Reshaping an antibody interface against protocadherin-15

A phenylalanine on one strand of a cadherin domain marked the spot where both chains of an antibody Fv met their target, human protocadherin-15. Around it lay polar loops, acidic side chains and small hydrophobic patches.

The target sequence was: TMPSYQGYILESAPVGATISDSLNLTSPLRIVALDKDIEDTKDPELHLFLNDYTSVFTVTQTGITRYLTLLQPVDREEQQTYTFSITAFDGVQESEPVIVNIQVMDANDNTPTF

The starting design was: VH: QVQLQESGPGLVKPSETLSLTCTVSGFSISYYNHHWVRQAPGKGLEWLGVIRLGGNTQYNTPFTSRLTISVDTSKNQFSLKLSSVTAADTAVYYCARDDDNAFDHWGQGTLVTVSS VL: EIVLTQSPDFQSVTPKEKVTITCRASQSVRNYLHWYQQKPDQSPKLLIKHASILESGIPSRFSGSGSGTDFTLTINSLEAEDAATYYCQQSLMYPLTFGQGTKLEIK

Structure prediction before any mutation:
Amino acid sequence: TMPSYQGYILESAPVGATISDSLNLTSPLRIVALDKDIEDTKDPELHLFLNDYTSVFTVTQTGITRYLTLLQPVDREEQQTYTFSITAFDGVQESEPVIVNIQVMDANDNTPTF
Amino acid sequence: QVQLQESGPGLVKPSETLSLTCTVSGFSISYYNHHWVRQAPGKGLEWLGVIRLGGNTQYNTPFTSRLTISVDTSKNQFSLKLSSVTAADTAVYYCARDDDNAFDHWGQGTLVTVSS
Amino acid sequence: EIVLTQSPDFQSVTPKEKVTITCRASQSVRNYLHWYQQKPDQSPKLLIKHASILESGIPSRFSGSGSGTDFTLTINSLEAEDAATYYCQQSLMYPLTFGQGTKLEIK
């Protein structure tokens, strides 16, 4: 089985927002793409490629850590989930793909009702 | 080794449904996006559509009402159905694997002729 | 829809010469532009991905450059086996689109 990531983003999130690893949206999803032929995804020379949705998400880097960030608004009524893969490329070899699932959260889902 | 192979009838009558299957081997179909591309005789390449991770599909605009792409992961196959065909649908049909946004492996192609 | 326009449509060239084929996109595709070679009666074959990355197994005489809207495929010293039709393809936005093709023949 390939490793996978689960991420979350509010439909109201602004461009540039970081995808979260939790339903309460409190911590960022950190990308670690493990590959038997590429030993360390913390290498700043590794390039990460998304196989799909390249106009919607991009990989950003802060220090040695890589994140997914939003390039354009998402609308839960148009698409509730995004499933794609990321591969790592060191200039010579390409990793096996890692699956990413991103759920678009309704802004009202976290609002209590009576 | 990665391989893709198209199969299906080579002759289809007008107004009927063109149905093709692509069988893949050497990799798991469920980890890549898969596309259909066609080429009319003497013409260029035309993207038809994709079945993506998670099961979502996207179809080229002229085909949105006639095209269905589906996947059977247990058989390592994905398929194309194009309804209401005319002579304009005569082409070589290719299936292709998408790796990092590029079509890195293609089937050998199968000619489908639409004729009475 | 992003339209890709290749130039030239056709070129007859002498072996050992340098060949340049261009692809112009109607709007930016960033680096999501790929090049394919198709010989008669064969499937397309990926040469260059992401504008400039040479696919494994492709001879080093092939190279790609460009970003945004203007891209170039270069064959540094043409060989007889390079007679084929070449296509650019963008993968930034659906629908995915191909250029109209450039046919190279050997004199």

Every structure and binding effect described here was predicted by computation, and none was measured. Binder residues carry H: or L: for the heavy or light chain, target residues have no prefix, and numbering is sequential along each chain. Each step was made on the best design so far, called the template.

The first step, H:D99R, replaced a CDR-H3 aspartate that lay close to the like charge of E94. This change was predicted to strengthen binding. The arginine formed a salt bridge with E94 and a hydrogen bond to the S95 backbone, so the gain probably came from turning repulsion into attraction. The variant became the template.

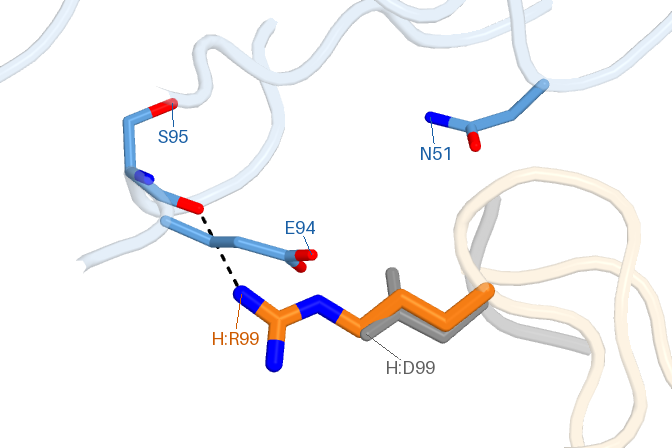
H:D99R is shown with target N51, E94 and S95, the old side chain in gray, the new one in orange and the target residues in blue. In every panel, a dashed line is a polar contact in that particular model; the description keeps to bonds found in a majority of the models.

In H:L53I+L:Y32N, the CDR-H2 leucine had rested on T83, F84 and S85, and the CDR-L1 tyrosine on T54. Against the target, the pair made for an essentially unchanged binder in the prediction and was not kept. The isoleucine also reached I99, whereas the asparagine only grazed T54, so a small gain and a small loss may have cancelled.

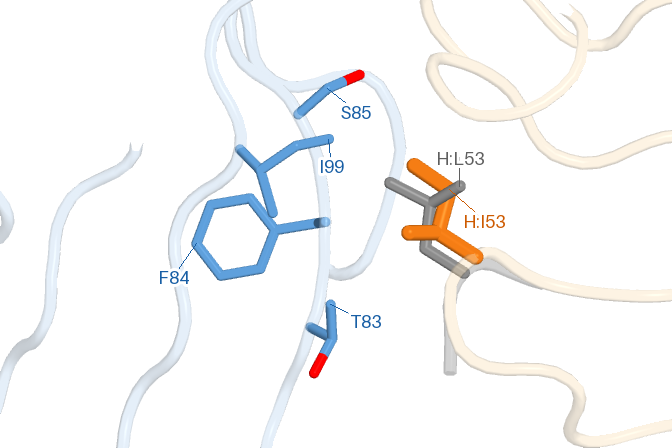
H:L53I is shown with target T83, F84, S85 and I99.

H:G54A+H:D98Q+L:Y32F altered the same tyrosine, along with a CDR-H2 glycine that skimmed T83 and a CDR-H3 aspartate that skimmed N51. Computed binding was about the same, and the template stayed. The alanine and glutamine remained marginal, while the phenylalanine still lay against T54, suggesting that this contact did not need the hydroxyl.

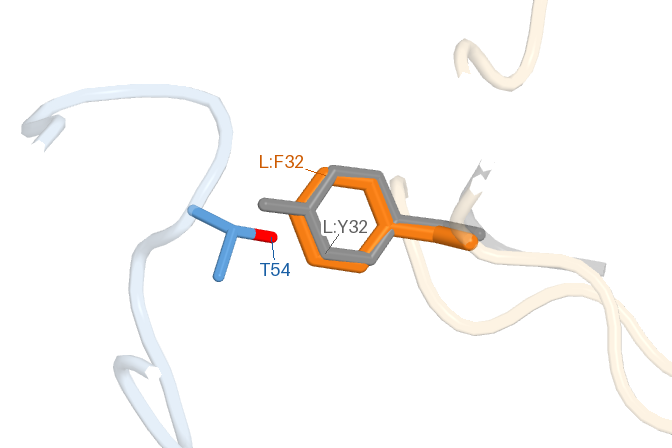
L:Y32F is shown with target T54.

Next came H:R52G+H:L53W+L:S91Q. The CDR-H2 arginine had formed a salt bridge with D52 and both hydrogen-bonded to and leaned on Y53; the leucine had covered T83 to S85, and the CDR-L3 serine had no lasting contact. The predicted call was that binding was far down, and the variant was discarded. No reliable pose emerged. Loss of the arginine or crowding by the tryptophan could have been responsible, but the effects were not separated.

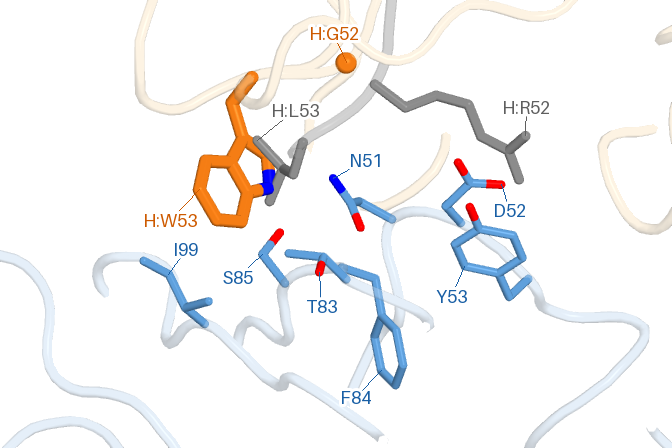
H:L53W and H:R52G are shown with target N51, D52, Y53, T83, F84, S85 and I99.

H:D100S+L:Y32N replaced the tyrosine on T54 and a CDR-H3 aspartate that touched F49, hydrogen-bonded to T87 and, through its backbone, to N51, and sat near the negative E94. The variant brought neither predicted gain nor loss and was set aside. The serine hydrogen-bonded to E94, but the asparagine scarcely reached T54, and the H:R99 salt bridge moved from E94 to E96. Lost packing may have offset the relief of repulsion.

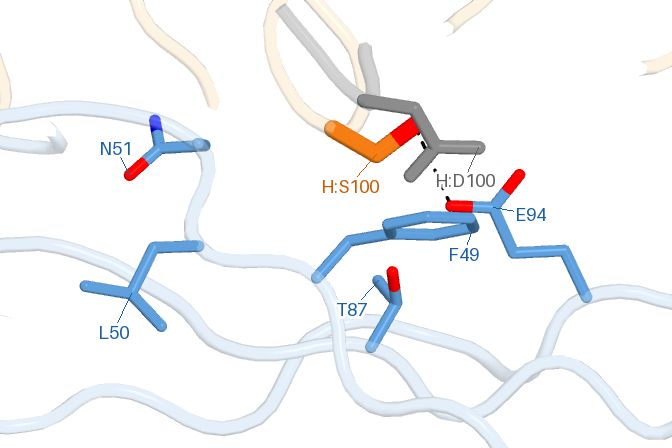
H:D100S is shown with target F49, L50, N51, T87 and E94.

H:D100S+L:Y32F changed the same aspartate near E94 and the same tyrosine on T54. In the model these changes strengthened binding, and both entered the template. The serine lay on F49 and hydrogen-bonded to T87 and E94, the phenylalanine covered T54, and H:R99 kept its bridge to E94. Only the light-chain residue differed from the preceding variant, so the ring outperformed asparagine in this setting, probably by preserving packing while the serine removed a repulsive charge.

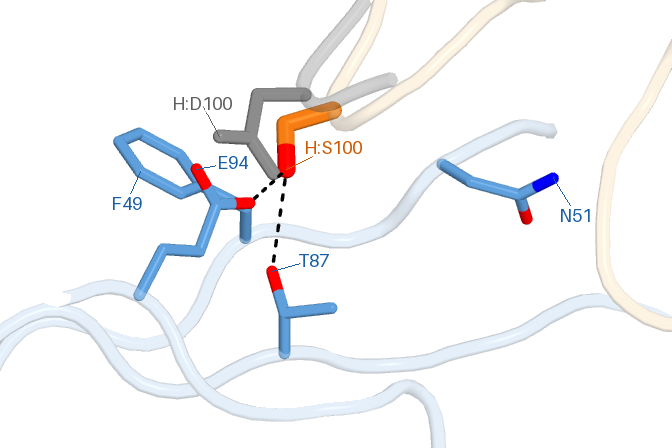
H:D100S is shown with target F49, N51, T87 and E94.

L:K49R+L:H50I+L:Y94K involved a framework lysine paired with E94, a CDR-L2 histidine against F49 and a CDR-L3 tyrosine hydrogen-bonded to D52. The set made for a binder of similar predicted strength and was not retained. The arginine kept the E94 salt bridge and the new lysine formed one with D52, but the isoleucine hardly met F49, which may have offset any benefit.

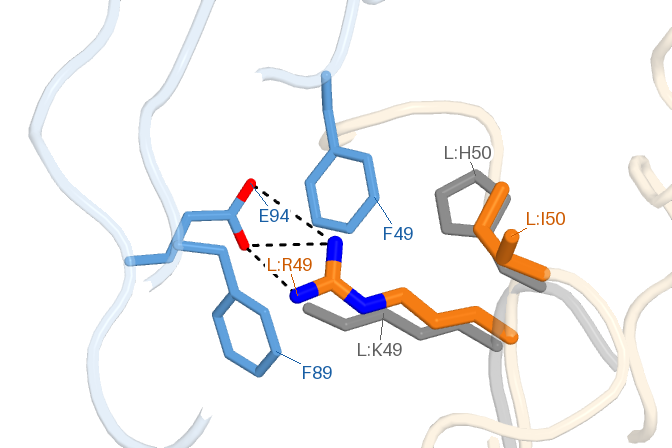
L:K49R and L:H50I are shown with target F49, F89 and E94.

H:G54V+H:D98Y enlarged the residues that skimmed T83 and N51. Computed binding was probably weaker, so the template stood. The valine settled on T83, but H:L53 lost T83 and S85, H:S100 lost its bond to T87, and the tyrosine gained little with N51. The added bulk may have displaced its neighbours, though neither change could be blamed alone.

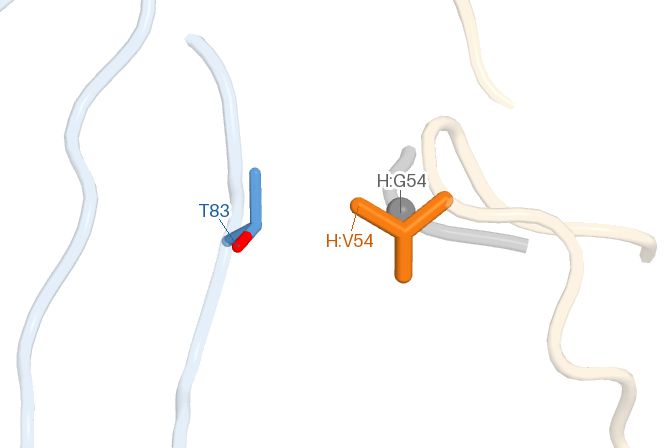
H:G54V is shown with target T83.

H:Y31L replaced a CDR-H1 tyrosine resting on M2. The call was that predicted binding was flat, and the tyrosine stayed. The leucine reached P97 and I99 as well as M2, but this wider hydrophobic contact apparently added little.

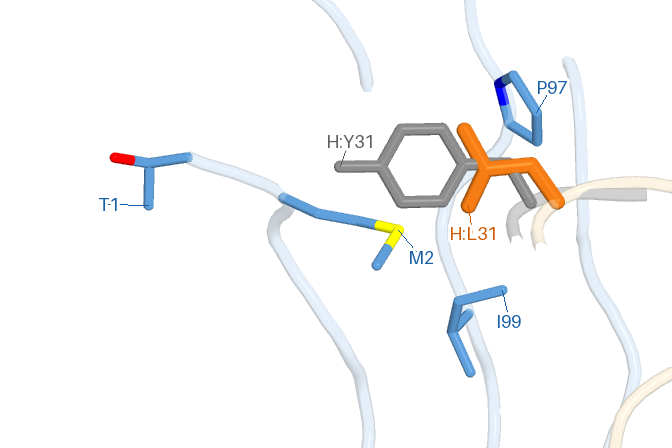
H:Y31L is shown with target T1, M2, P97 and I99.

H:G54A+H:D98Q+L:M93N changed the residues at the fringes of T83 and N51, together with a CDR-L3 methionine that had no stable partner. The variant was a keeper, predicted to bind slightly better, and became the template. The alanine sat against T83, while the glutamine and asparagine only brushed N51 and S55, respectively. Nearby, H:N56 gained a hydrogen bond to Y53 and H:L53 exchanged S85 for I99. Small adjustments in fit may have added up, but no single change could be credited.

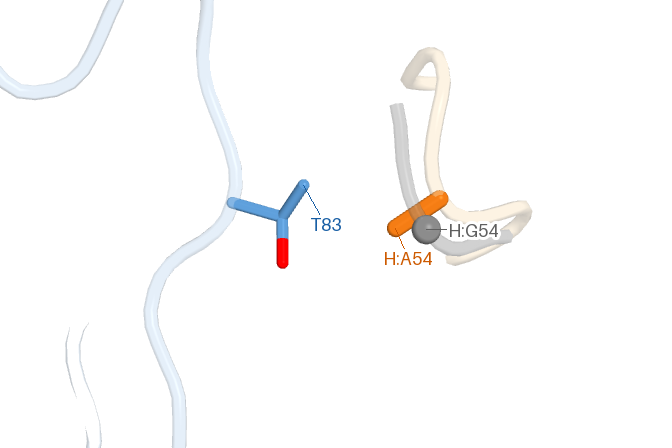
H:G54A is shown with target T83.

L:S91Q was then tried alone, on a serine that now grazed T54. This CDR-L3 change left modelled binding much as it was and was not adopted. The glutamine also just grazed T54, and its tolerance here suggested that the heavy-chain changes had caused the loss with H:R52G+H:L53W+L:S91Q.

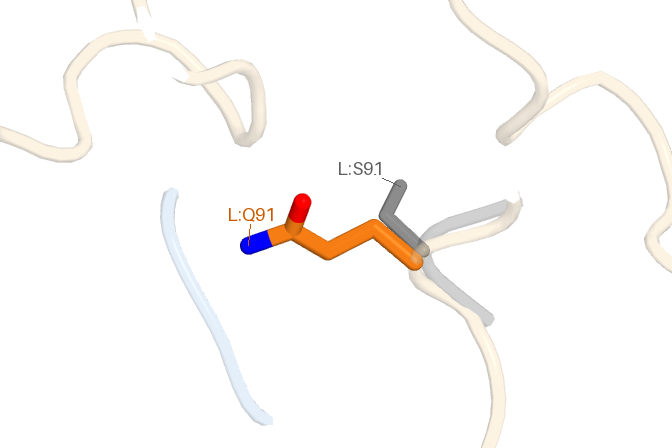
L:S91Q is shown with no target residue close enough to be drawn.

H:Y31L was repeated on the current template, where the tyrosine still lay on M2. It made for an unchanged binder in the prediction and was left out. The leucine again added P97 and I99, while H:L53 lost T83, so contacts seemed to be redistributed more than improved.

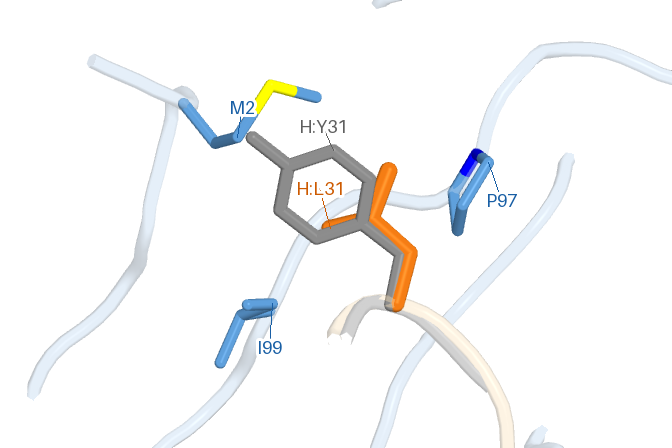
H:Y31L is shown with target M2, P97 and I99.

H:F103L+L:N93Q altered a CDR-H3 phenylalanine without persistent target contact and the asparagine brushing S55. Computed binding was essentially unaltered, and neither change was kept. Neither new residue engaged the target steadily, which probably explained the indifference.

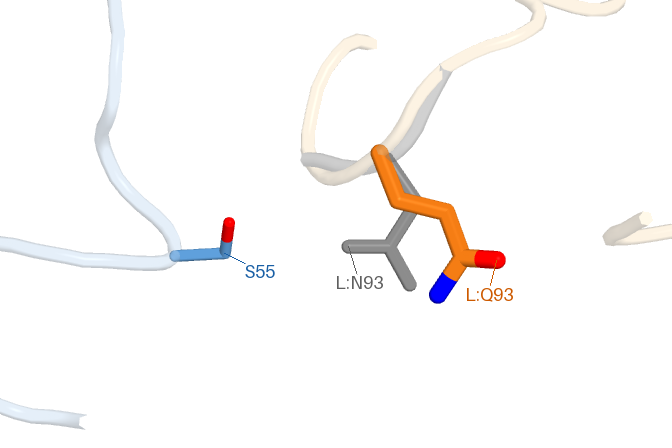
L:N93Q is shown with target S55.

H:N101Y replaced a CDR-H3 asparagine hydrogen-bonded to the backbone of L50 and N51. Here predicted binding was down, and the asparagine remained. The tyrosine bonded to the backbone of L48 and L50, held N51 through its own backbone, and pressed against F49, L50 and T54. However, L:H50 lost F49, and H:L53 and H:A54 lost T83. The large ring may have won its contacts by shifting the rest of the interface.

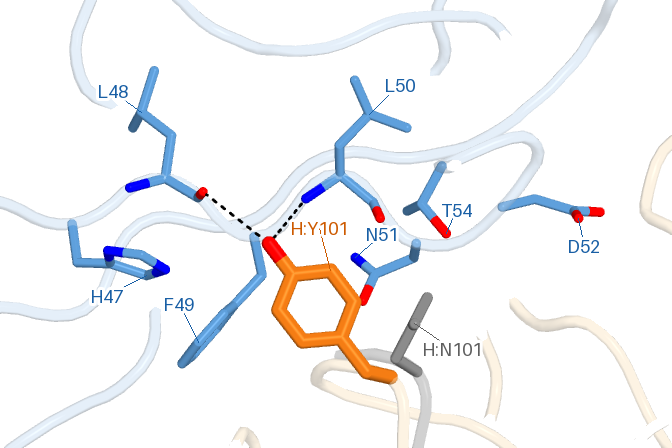
H:N101Y is shown with target H47, L48, F49, L50, N51, D52 and T54.

H:Y31D+H:R99D+L:N93Q changed the tyrosine on M2, the arginine holding E94 and the S95 backbone, and the asparagine beside S55. The variant was predicted to bind far worse and was dropped. It could not be placed on the target with confidence. Because L:N93Q had been tolerated earlier and arginine had outperformed aspartate opposite E94, added negative charge against an acidic surface was the likely cause.

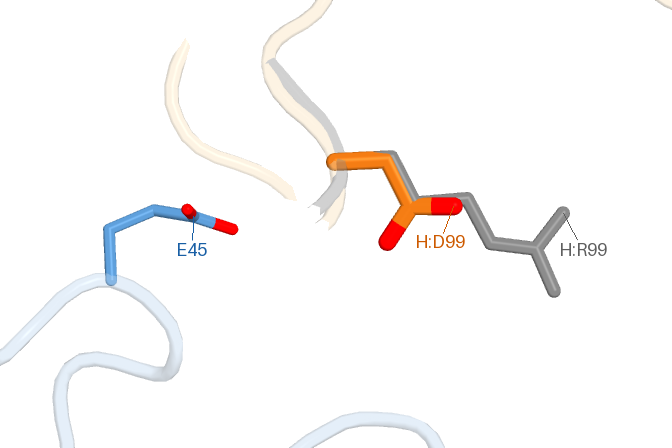
H:R99D is shown with target E45, with the old binder laid onto the new pose.

The best design overall carried H:G54A+H:D98Q+H:D99R+H:D100S+L:Y32F+L:M93N. It had a confidently modelled interface and was predicted to bind far better than the start.

Its sequence was: VH: QVQLQESGPGLVKPSETLSLTCTVSGFSISYYNHHWVRQAPGKGLEWLGVIRLAGNTQYNTPFTSRLTISVDTSKNQFSLKLSSVTAADTAVYYCARQRSNAFDHWGQGTLVTVSS VL: EIVLTQSPDFQSVTPKEKVTITCRASQSVRNFLHWYQQKPDQSPKLLIKHASILESGIPSRFSGSGSGTDFTLTINSLEAEDAATYYCQQSLNYPLTFGQGTKLEIK

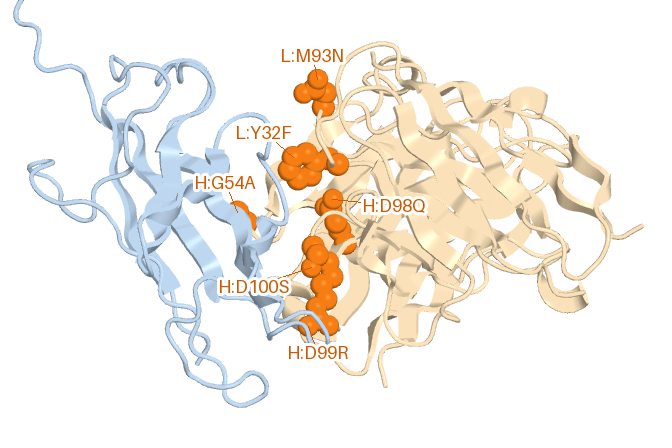
The final complex is shown with the target in pale blue, the binder in pale orange and the side chains that differ from the start as orange spheres.

The predictions favored, most clearly, positive or neutral polar side chains facing the target's acids. E94 was met by H:R99, L:K49 and the small hydroxyl side chain of H:S100, and D52 by H:R52, H:N33 and L:Y94. They also favored a compact amide at H:N101 for the backbone of L50 and N51, and an aromatic ring at L:F32 over T54. Modest hydrophobic residues at H:L53 and H:A54 suited the patch around T83, while L:H50 and L:I53 covered F49, and either tyrosine or leucine served opposite M2. The predictions argued against acidic residues near E94 and a bulky ring in place of H:N101, and, less certainly, against removing H:R52 or crowding its neighbours. Extra contacts at one position did not in themselves improve predicted binding.